# Editing a nanobody against a Cytophagales RNA-binding protein

The target is an RNA-binding protein from Cytophagales, or possibly one domain of it: MLKSFNIEQKFNETNLINSWERVMGLAIAKRTTKIYIKDKKLYVHLSSAPLRHELNMSKNKILVLLAKEFGQPIVNEVILL

The starting nanobody, numbered sequentially along its chain, is: QVQLVESGGGLAKPGGSLRLSCVATGTTLSDYYAGWYRQAPGKDRELVAEIFTSGSTYYADSVKGRFTISRDDAKNAVYLQMSDLKSEDTAVYYCNIYTMRGDSSPGEPNHYWGQGTRVTVSS

The two are predicted to dock like this:
């Protein structure tokens, strides 16, 4: 079992972008320029301000999908930049 | 089965106008983010415009002020009004819809593409 304190050390950007693509789909993943986890927060840099605005209205749904993807709630917030 | 059918392409002169249409069947288009991409011969497919469920829009810099994306929920359709056409707008235009994977059934795609409609702008 992976412990939450190891999350940042066990995810490289490639693995994280692949998980992000499975959760959100290819179109959103292609608009993602940087992604990482820090302090149980998922930081996502998007190249589209309208998409960022749209996803900000769906953060709770995104968190549920992330918990399912990782098998546990390893992040408690999504920060869209 | 979800299908996207583009129409409205064709030949235009520089400075002219065309209106592209994308009609969806097998799904409710208003549940999706929608957009238009284009691909010129020998080039990568590029995003032209998007319209989100909130009504917010995005336009590539090369088409800002000339193209307008819109949607009509009653017709289950998305449109691209193209004005002041230029030779560099020559491409095959594709309709695309997508949403978050969790908004689709398990195992179902969360994005779809149309077959494309050709736009040729020639002097």
């Amino acid at each position: 079992m992976l412990k939450s304190f190891n999350i940042e050390q066990k995810f490289n950007e490639t693995n994280l972008i692949n998980s992000w693509e499975r959760v959100m789909g290819l179109a959103i993943a292609k608009r993602t320029t940087k992604i990482y986890i820090k302090d149980k927060k998922l930081y996502v840099h998007l190249s589209s301000a309208p998409l960022r605005h749209e996803l900000n209205m769906s953060k709770n749904k995104i968190l549920v999908l992330l918990a399912k993807e990782f098998g546990q709630p390893i992040v408690n917030e999504v920060i869209l930049l | 089965q979800v299908q996207l059918v583009e129409s409205g392409g064709g030949l235009a002169k520089p400075g002219g106008s065309l209106r592209l249409s994308c009609v969806a069947t097998g799904t409710t288009l208003s549940d999706y983010y929608a957009g238009w991409y284009r691909q010129a011969p020998g080039k990568d497919r590029e995003l032209v415009a998007e319209i989100f469920t909130s009504g917010s829009t995005y336009y590539a810099d090369s088409v800002k002020g000339r193209f307008t994306i819109s949607r009509d929920d009653a017709k289950n359709a998305v449109y691209l009004q193209m004005s002041d056409l230029k030779s560099e707008d020559t491409a095959v235009y594709y309709c695309n819809i997508y949403t978050m994977r969790g908004d689709s059934s398990p195992g179902e795609p969360n994005h779809y593409w149309g077959q494309g409609t050709r736009v040729t702008v020639s002097s």

All structures and binding outcomes here are computed, and none is measured.

## Asparagine in place of Glu50

The starting nanobody serves as the working design until an edit improves on it. Its Glu50, in CDR2, forms a salt bridge with target Arg31. Against the target, the asparagine form is predicted to perform worse than the working design. No reliable binding pose emerges, plausibly because a neutral amide cannot replace the charge pairing.

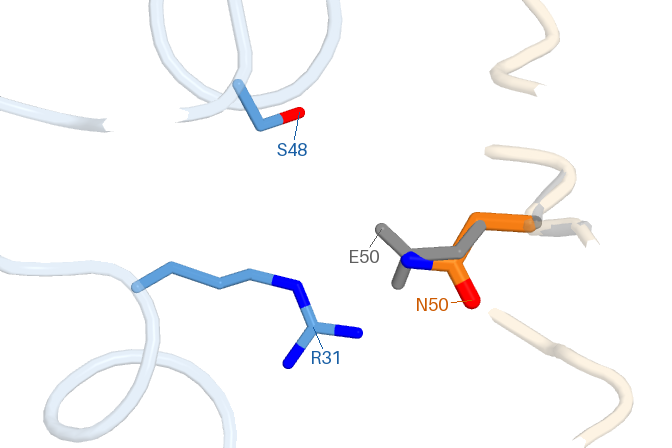
Asparagine (orange) in place of Glu50 (gray), overlaid on the earlier pose, with target Arg31 and Ser48 in blue. Dashes in these pictures mark polar contacts in a single prediction; the text counts only contacts that most of the models share.

## Valine in place of Phe52

Binder Phe52, in CDR2, rests against target Leu51 and Glu54. The predicted annotation for valine is affinity-reducing. The complex becomes uncertain, and valine is probably too short to cover the same surface.

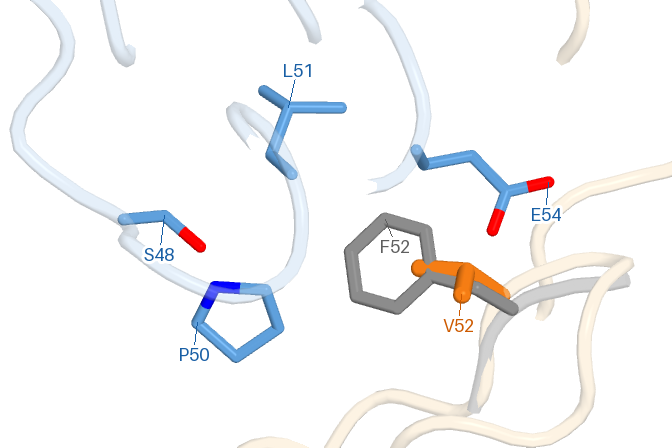
Valine in place of Phe52, overlaid on the earlier pose beside target Pro50, Leu51 and Glu54.

## Alanine in place of Thr57, phenylalanine in place of Tyr98

Binder Thr57 grazes target Pro50, while Tyr98, in CDR3, lies against target Ala27 and Ile28. With both edits, predicted binding goes down. The binder cannot be placed confidently, and either lost hydroxyl could matter.

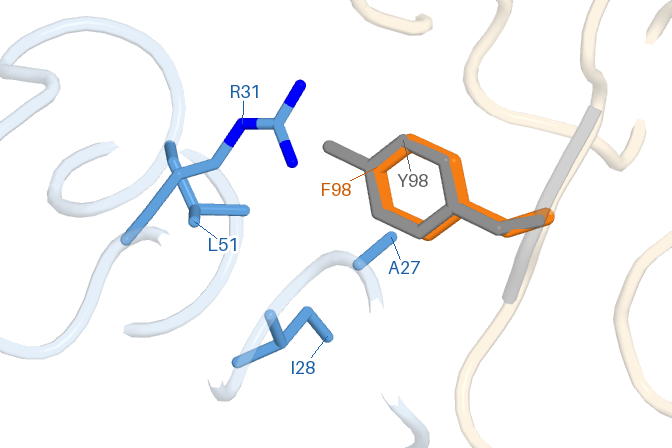
Phenylalanine in place of Tyr98, with target Ala27, Ile28 and Arg31.

## Glutamate in place of Tyr33, arginine in place of Phe52

Binder Tyr33, in CDR1, and Phe52 both contact target Glu54, and Phe52 also meets target Leu51. The binder with these edits is predicted to underperform the working design. Its pose is unresolved. Charged chains may replace the rings poorly, and glutamate could repel target Glu54.

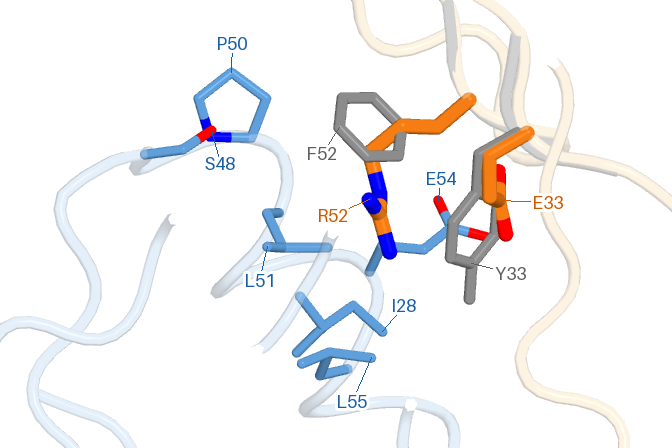
Glutamate and arginine in place of Tyr33 and Phe52, overlaid on the earlier pose near target Leu51 and Glu54.

## Tyrosine in place of Arg101

Binder Arg101, in CDR3, hydrogen-bonds to target Val23, backbone to backbone. With tyrosine present, the binder's hold is expected to loosen. No dependable pose results. A backbone bond does not explain this side-chain preference, though a ring might crowd the loop.

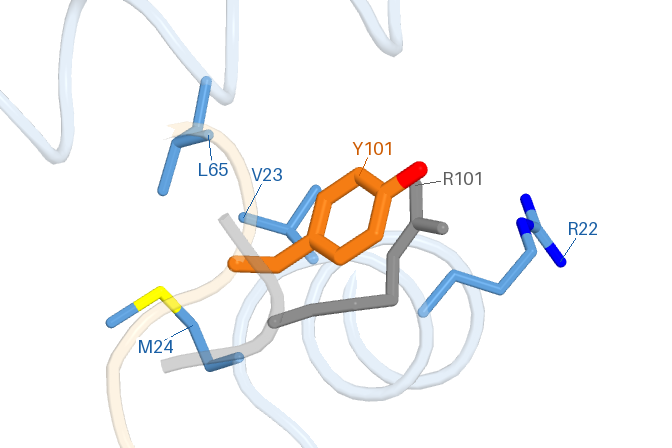
Tyrosine in place of Arg101, with target Arg22, Val23 and Met24.

## Alanine in place of Arg101, leucine in place of Asp103

Binder Arg101 has its backbone bond to target Val23, whereas Asp103 makes no lasting contact. If both edits are applied, predicted binding goes up, and this becomes the working design.

Binder Ala101 bonds to the backbones of target Val23 and Met24 and nestles against the latter, while Leu103 reaches target Leu65. Binder Gly102 gains a backbone bond to target Val23, and binder Ser54 meets target Met57, although binder Met100 leaves target Ser58 and Lys61. Closer backbone pairing and added hydrophobic contact may both help, but neither edit can be credited alone.

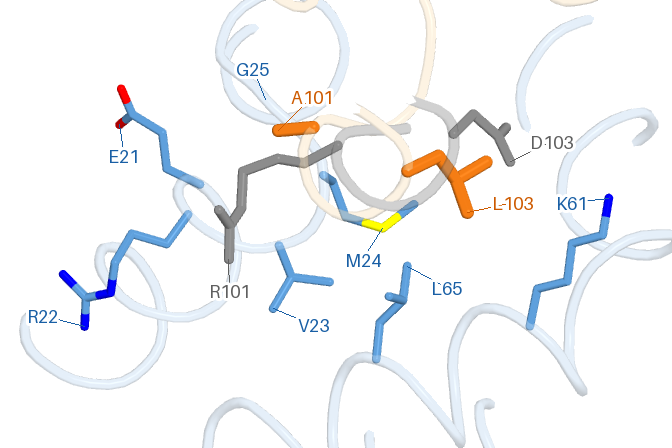
Alanine and leucine in place of Arg101 and Asp103, with target Val23, Met24 and Leu65.

## Valine in place of Tyr98

Binder Tyr98 now hydrogen-bonds to target Arg31 as well as covering target Ala27 and Ile28. The valine form is predicted to perform far worse than the working design. It finds no convincing pose, probably because valine offers neither the ring's reach nor its hydroxyl.

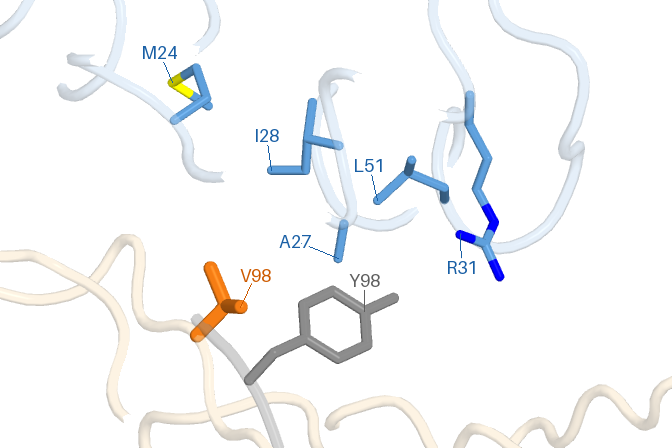
Valine in place of Tyr98, with target Ala27, Ile28 and Arg31.

## Proline in place of Ser54, arginine in place of Gly102

Binder Ser54 hydrogen-bonds to target Glu54 and touches target Met57, while binder Gly102 pairs with the backbone of target Val23. The computed annotation for this pair is strongly affinity-reducing. The binding geometry is uncertain. Proline lacks serine's hydrogen-bond donors, and arginine may disfavor a turn that glycine allows.

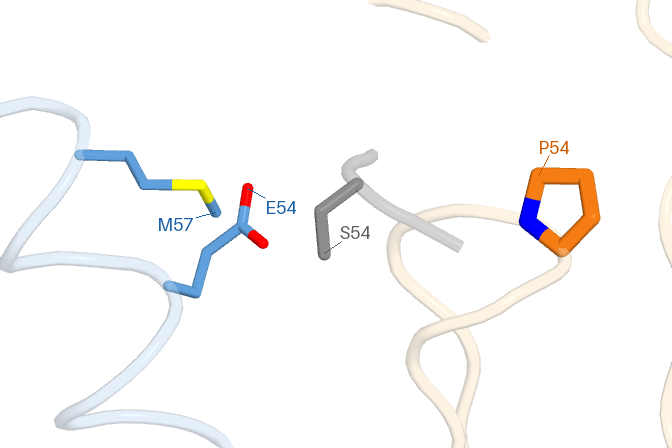
Proline in place of Ser54, overlaid on the earlier pose beside target Glu54 and Met57.

## Valine in place of Ala101, isoleucine in place of Leu103

Binder Ala101 pairs with target Val23 and Met24, and Leu103 contacts target Leu65. With these edits, modelled binding drops sharply. No trustworthy pose remains. Both replacements branch next to the backbone, and either might distort this closely fitted loop.

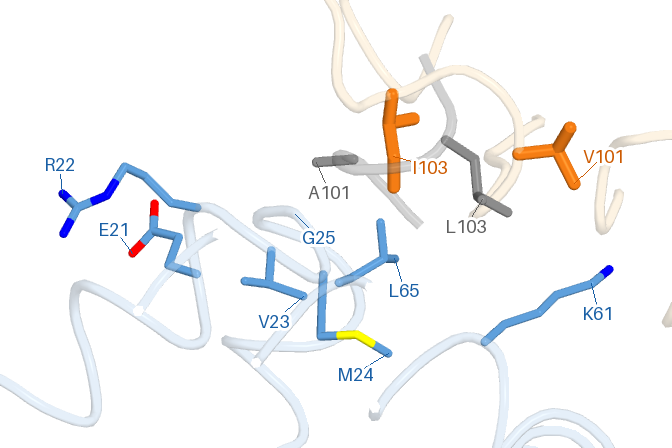
Valine and isoleucine in place of Ala101 and Leu103, overlaid on the earlier pose near target Val23, Met24 and Leu65.

## Glutamine in place of Tyr98, isoleucine in place of Leu103

Binder Tyr98 engages target Ala27, Ile28 and Arg31, and Leu103 leans on target Leu65. The binder with both edits is predicted to underperform the working design badly. Its placement is unclear. Losing the ring is a plausible cause, but isoleucine may contribute.

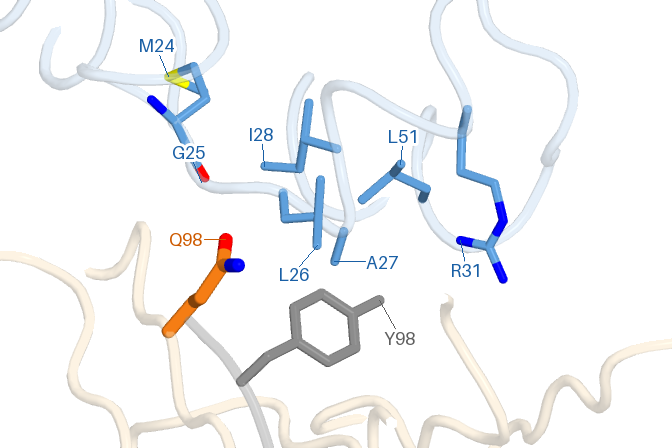
Glutamine in place of Tyr98, with target Ala27, Ile28 and Arg31.

## Isoleucine in place of Ser56

Binder Ser56, in CDR2, only brushes target His53. Provided isoleucine is present, the binder's hold is expected to tighten, and the edit joins the working design. Ile56 lies across target Pro50, His53 and Glu54, and binder Leu103 gains contact with target Lys61. The larger hydrophobic side chain probably covers helix surface that serine leaves exposed.

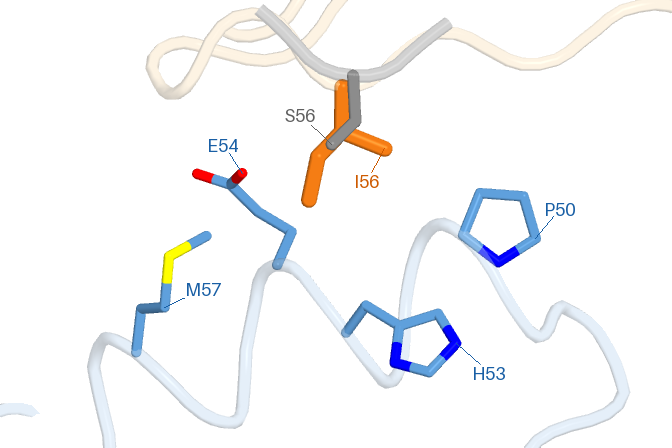
Isoleucine in place of Ser56, with target Pro50, His53 and Glu54.

## Arginine in place of Ser54

Binder Ser54 hydrogen-bonds to target Glu54 and sits against target Met57. If arginine is introduced, predicted binding goes down. Yet Arg54 touches both residues, forms a salt bridge with target Glu54, and hydrogen-bonds to target Ser58 and the Met57 backbone. These contacts do not explain the loss, though desolvating and immobilizing arginine may be costly.

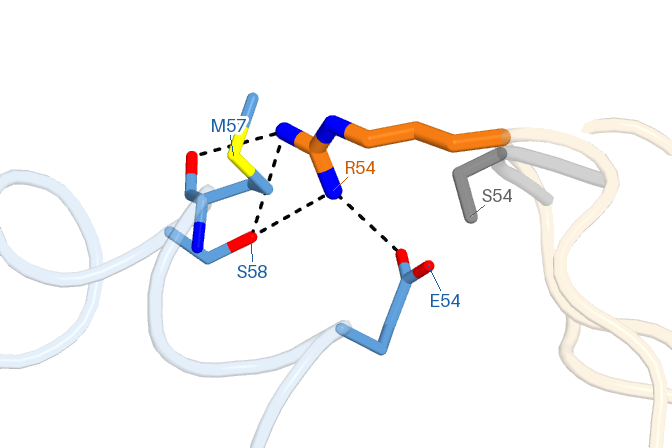
Arginine in place of Ser54, with target Glu54, Met57 and Ser58.

## Isoleucine in place of Phe52, leucine in place of Thr57

Binder Phe52 covers target Pro50, Leu51 and Glu54, while Thr57 skims that proline. Against the target, this form is predicted to perform far worse than the working design. It has no well-defined pose. As with valine at position 52, the flat ring may be missed, although leucine's effect is not isolated.

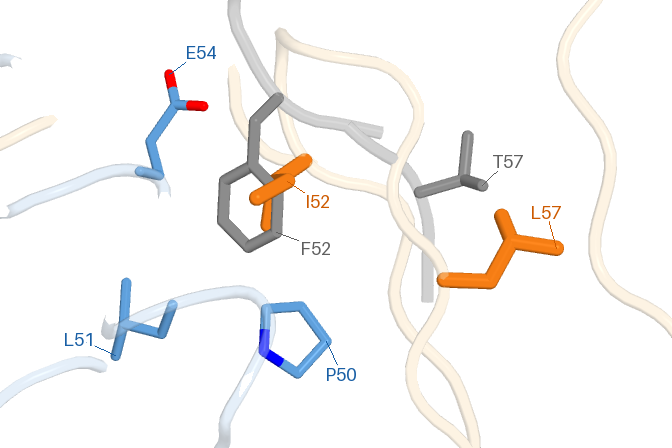
Isoleucine and leucine in place of Phe52 and Thr57, with target Pro50, Leu51 and Glu54.

## Glutamate in place of His111

Binder His111, in CDR3, has no consistent contact with the target. The predicted annotation for glutamate is affinity-enhancing, and the edit enters the working design. Glu111 merely grazes target Ala27, so direct contacts do not explain the gain. Longer-range electrostatics or loop shape might.

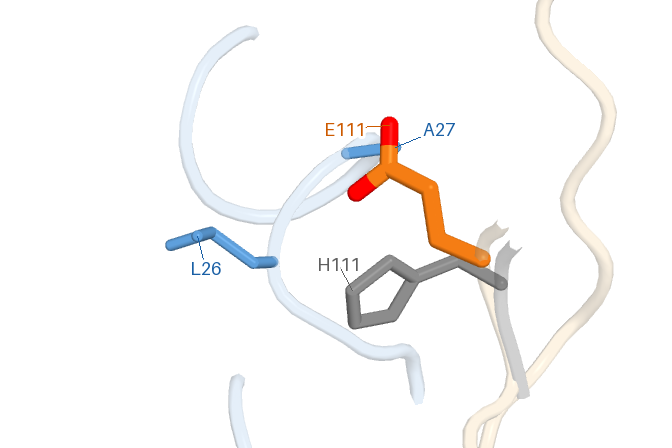
Glutamate in place of His111, with target Leu26 and Ala27.

## Phenylalanine in place of Tyr33

Binder Tyr33 rests on target Glu54. With phenylalanine, predicted binding stays about level, and the working design keeps tyrosine. Phe33 makes the same contact, suggesting that the hydroxyl adds little.

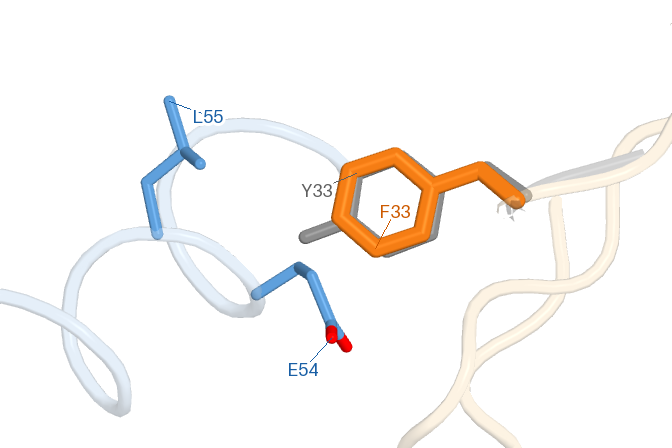
Phenylalanine in place of Tyr33, with target Glu54 and Leu55.

## Valine in place of Tyr98, alongside Ile56 and Glu111

Binder Tyr98 still contacts target Ala27, Ile28 and Arg31. The binder with valine is predicted to fall far short of the working design. Val98 retains only target Ile28, and the pose shifts. Binder Tyr37 loses its hydrogen bond to target Arg31, and binder Ser54 loses its bond to target Glu54 and its contact with Met57. Binder Tyr33, Arg45 and Leu47 gain contacts with target Leu51, Lys30 and Arg31, respectively. Tyr98 thus appears to orient the wider interface.

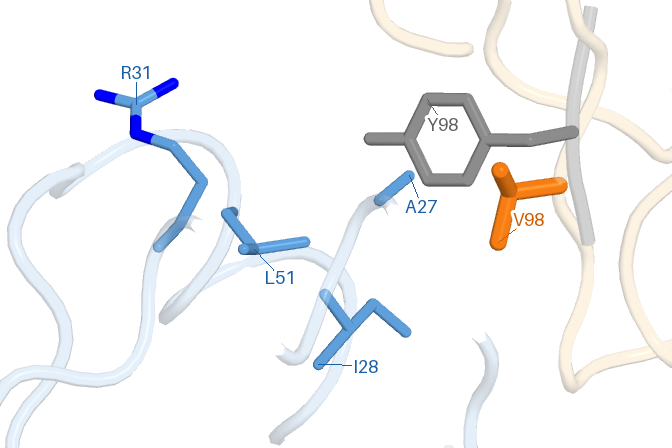
Valine in place of Tyr98, with target Ala27, Ile28, Arg31 and Leu51.

## Aspartate in place of Asn110

Binder Asn110, in CDR3, lightly contacts target Met24 and Gly25. With aspartate present, the binder's hold is expected to loosen greatly. Asp110 presses against target Gly25, while binder Tyr98 loses its hydrogen bond to target Arg31. A charge without a partner may unsettle the loop here.

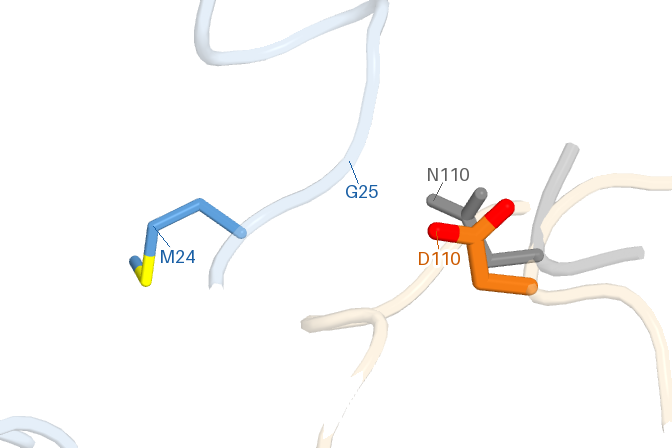
Aspartate in place of Asn110, with target Met24 and Gly25.

## Methionine in place of Ile56

Binder Ile56 sits on target Pro50 and His53. If methionine replaces it, computed binding goes down. Met56 keeps both contacts, but the bond from binder Tyr98 to target Arg31 disappears. Flexible methionine may seat the binder less firmly, though the link to that distant bond is unclear.

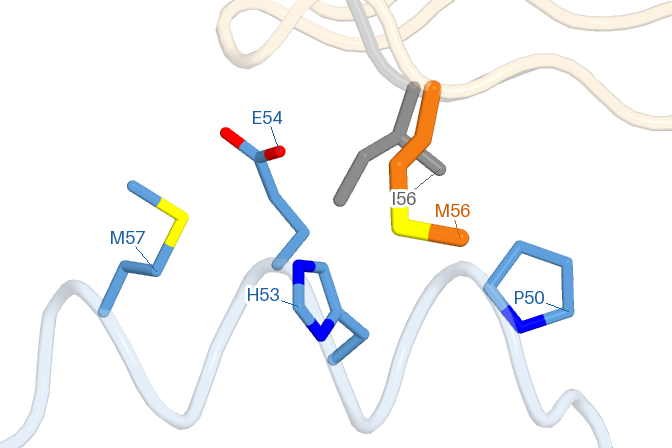
Methionine in place of Ile56, with target Pro50 and His53.

## Valine in place of Ile56, glutamate in place of Tyr98

Binder Ile56 touches target Pro50 and His53, and Tyr98 meets target Ala27, Ile28 and Arg31. This form is predicted to perform far worse than the working design. No credible pose emerges. Glutamate probably suits the nonpolar patch poorly despite the nearby arginine, and the shorter valine may add to the loss.

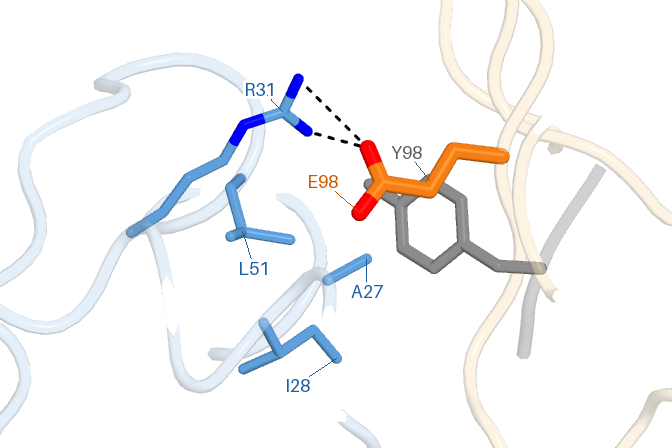
Glutamate in place of Tyr98, with target Ala27, Ile28 and Arg31.

## The resulting design and what the predictions favor

The best design carries isoleucine in place of Ser56, alanine in place of Arg101, leucine in place of Asp103 and glutamate in place of His111. Its interface is modelled with confidence, and it is predicted to bind far better than the starting nanobody.

Its sequence is: QVQLVESGGGLAKPGGSLRLSCVATGTTLSDYYAGWYRQAPGKDRELVAEIFTSGITYYADSVKGRFTISRDDAKNAVYLQMSDLKSEDTAVYYCNIYTMAGLSSPGEPNEYWGQGTRVTVSS

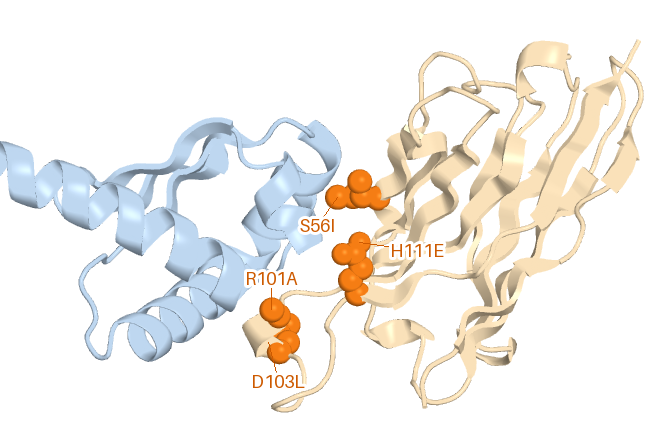
The final complex, with the target pale blue, the binder pale orange and the side chains that differ from the start as orange spheres.

Around target Ala27, Ile28 and Arg31, the predictions favor tyrosine at binder position 98 and glutamate at 50, with binder Tyr37 adding a hydrogen bond. Along the target helix from Pro50 to Met57, they favor aromatic rings at binder positions 33 and 52, a small polar serine at 54 and isoleucine at 56, supported by binder Thr53 and Tyr58.

In CDR3, they favor small residues at 101 and 102, whose backbones pair with the target at Val23 and Met24. The binder's hydrophobic Met100 and Leu103 flank them, together covering target Met24, Lys61, Ile62 and Leu65. Glutamate is favored at binder position 111, for uncertain reasons.

The predictions argue against removing the binder's rings at 52 or 98 or its charge at 50, and against arginine at 54, methionine at 56, tyrosine at 101 or aspartate at 110.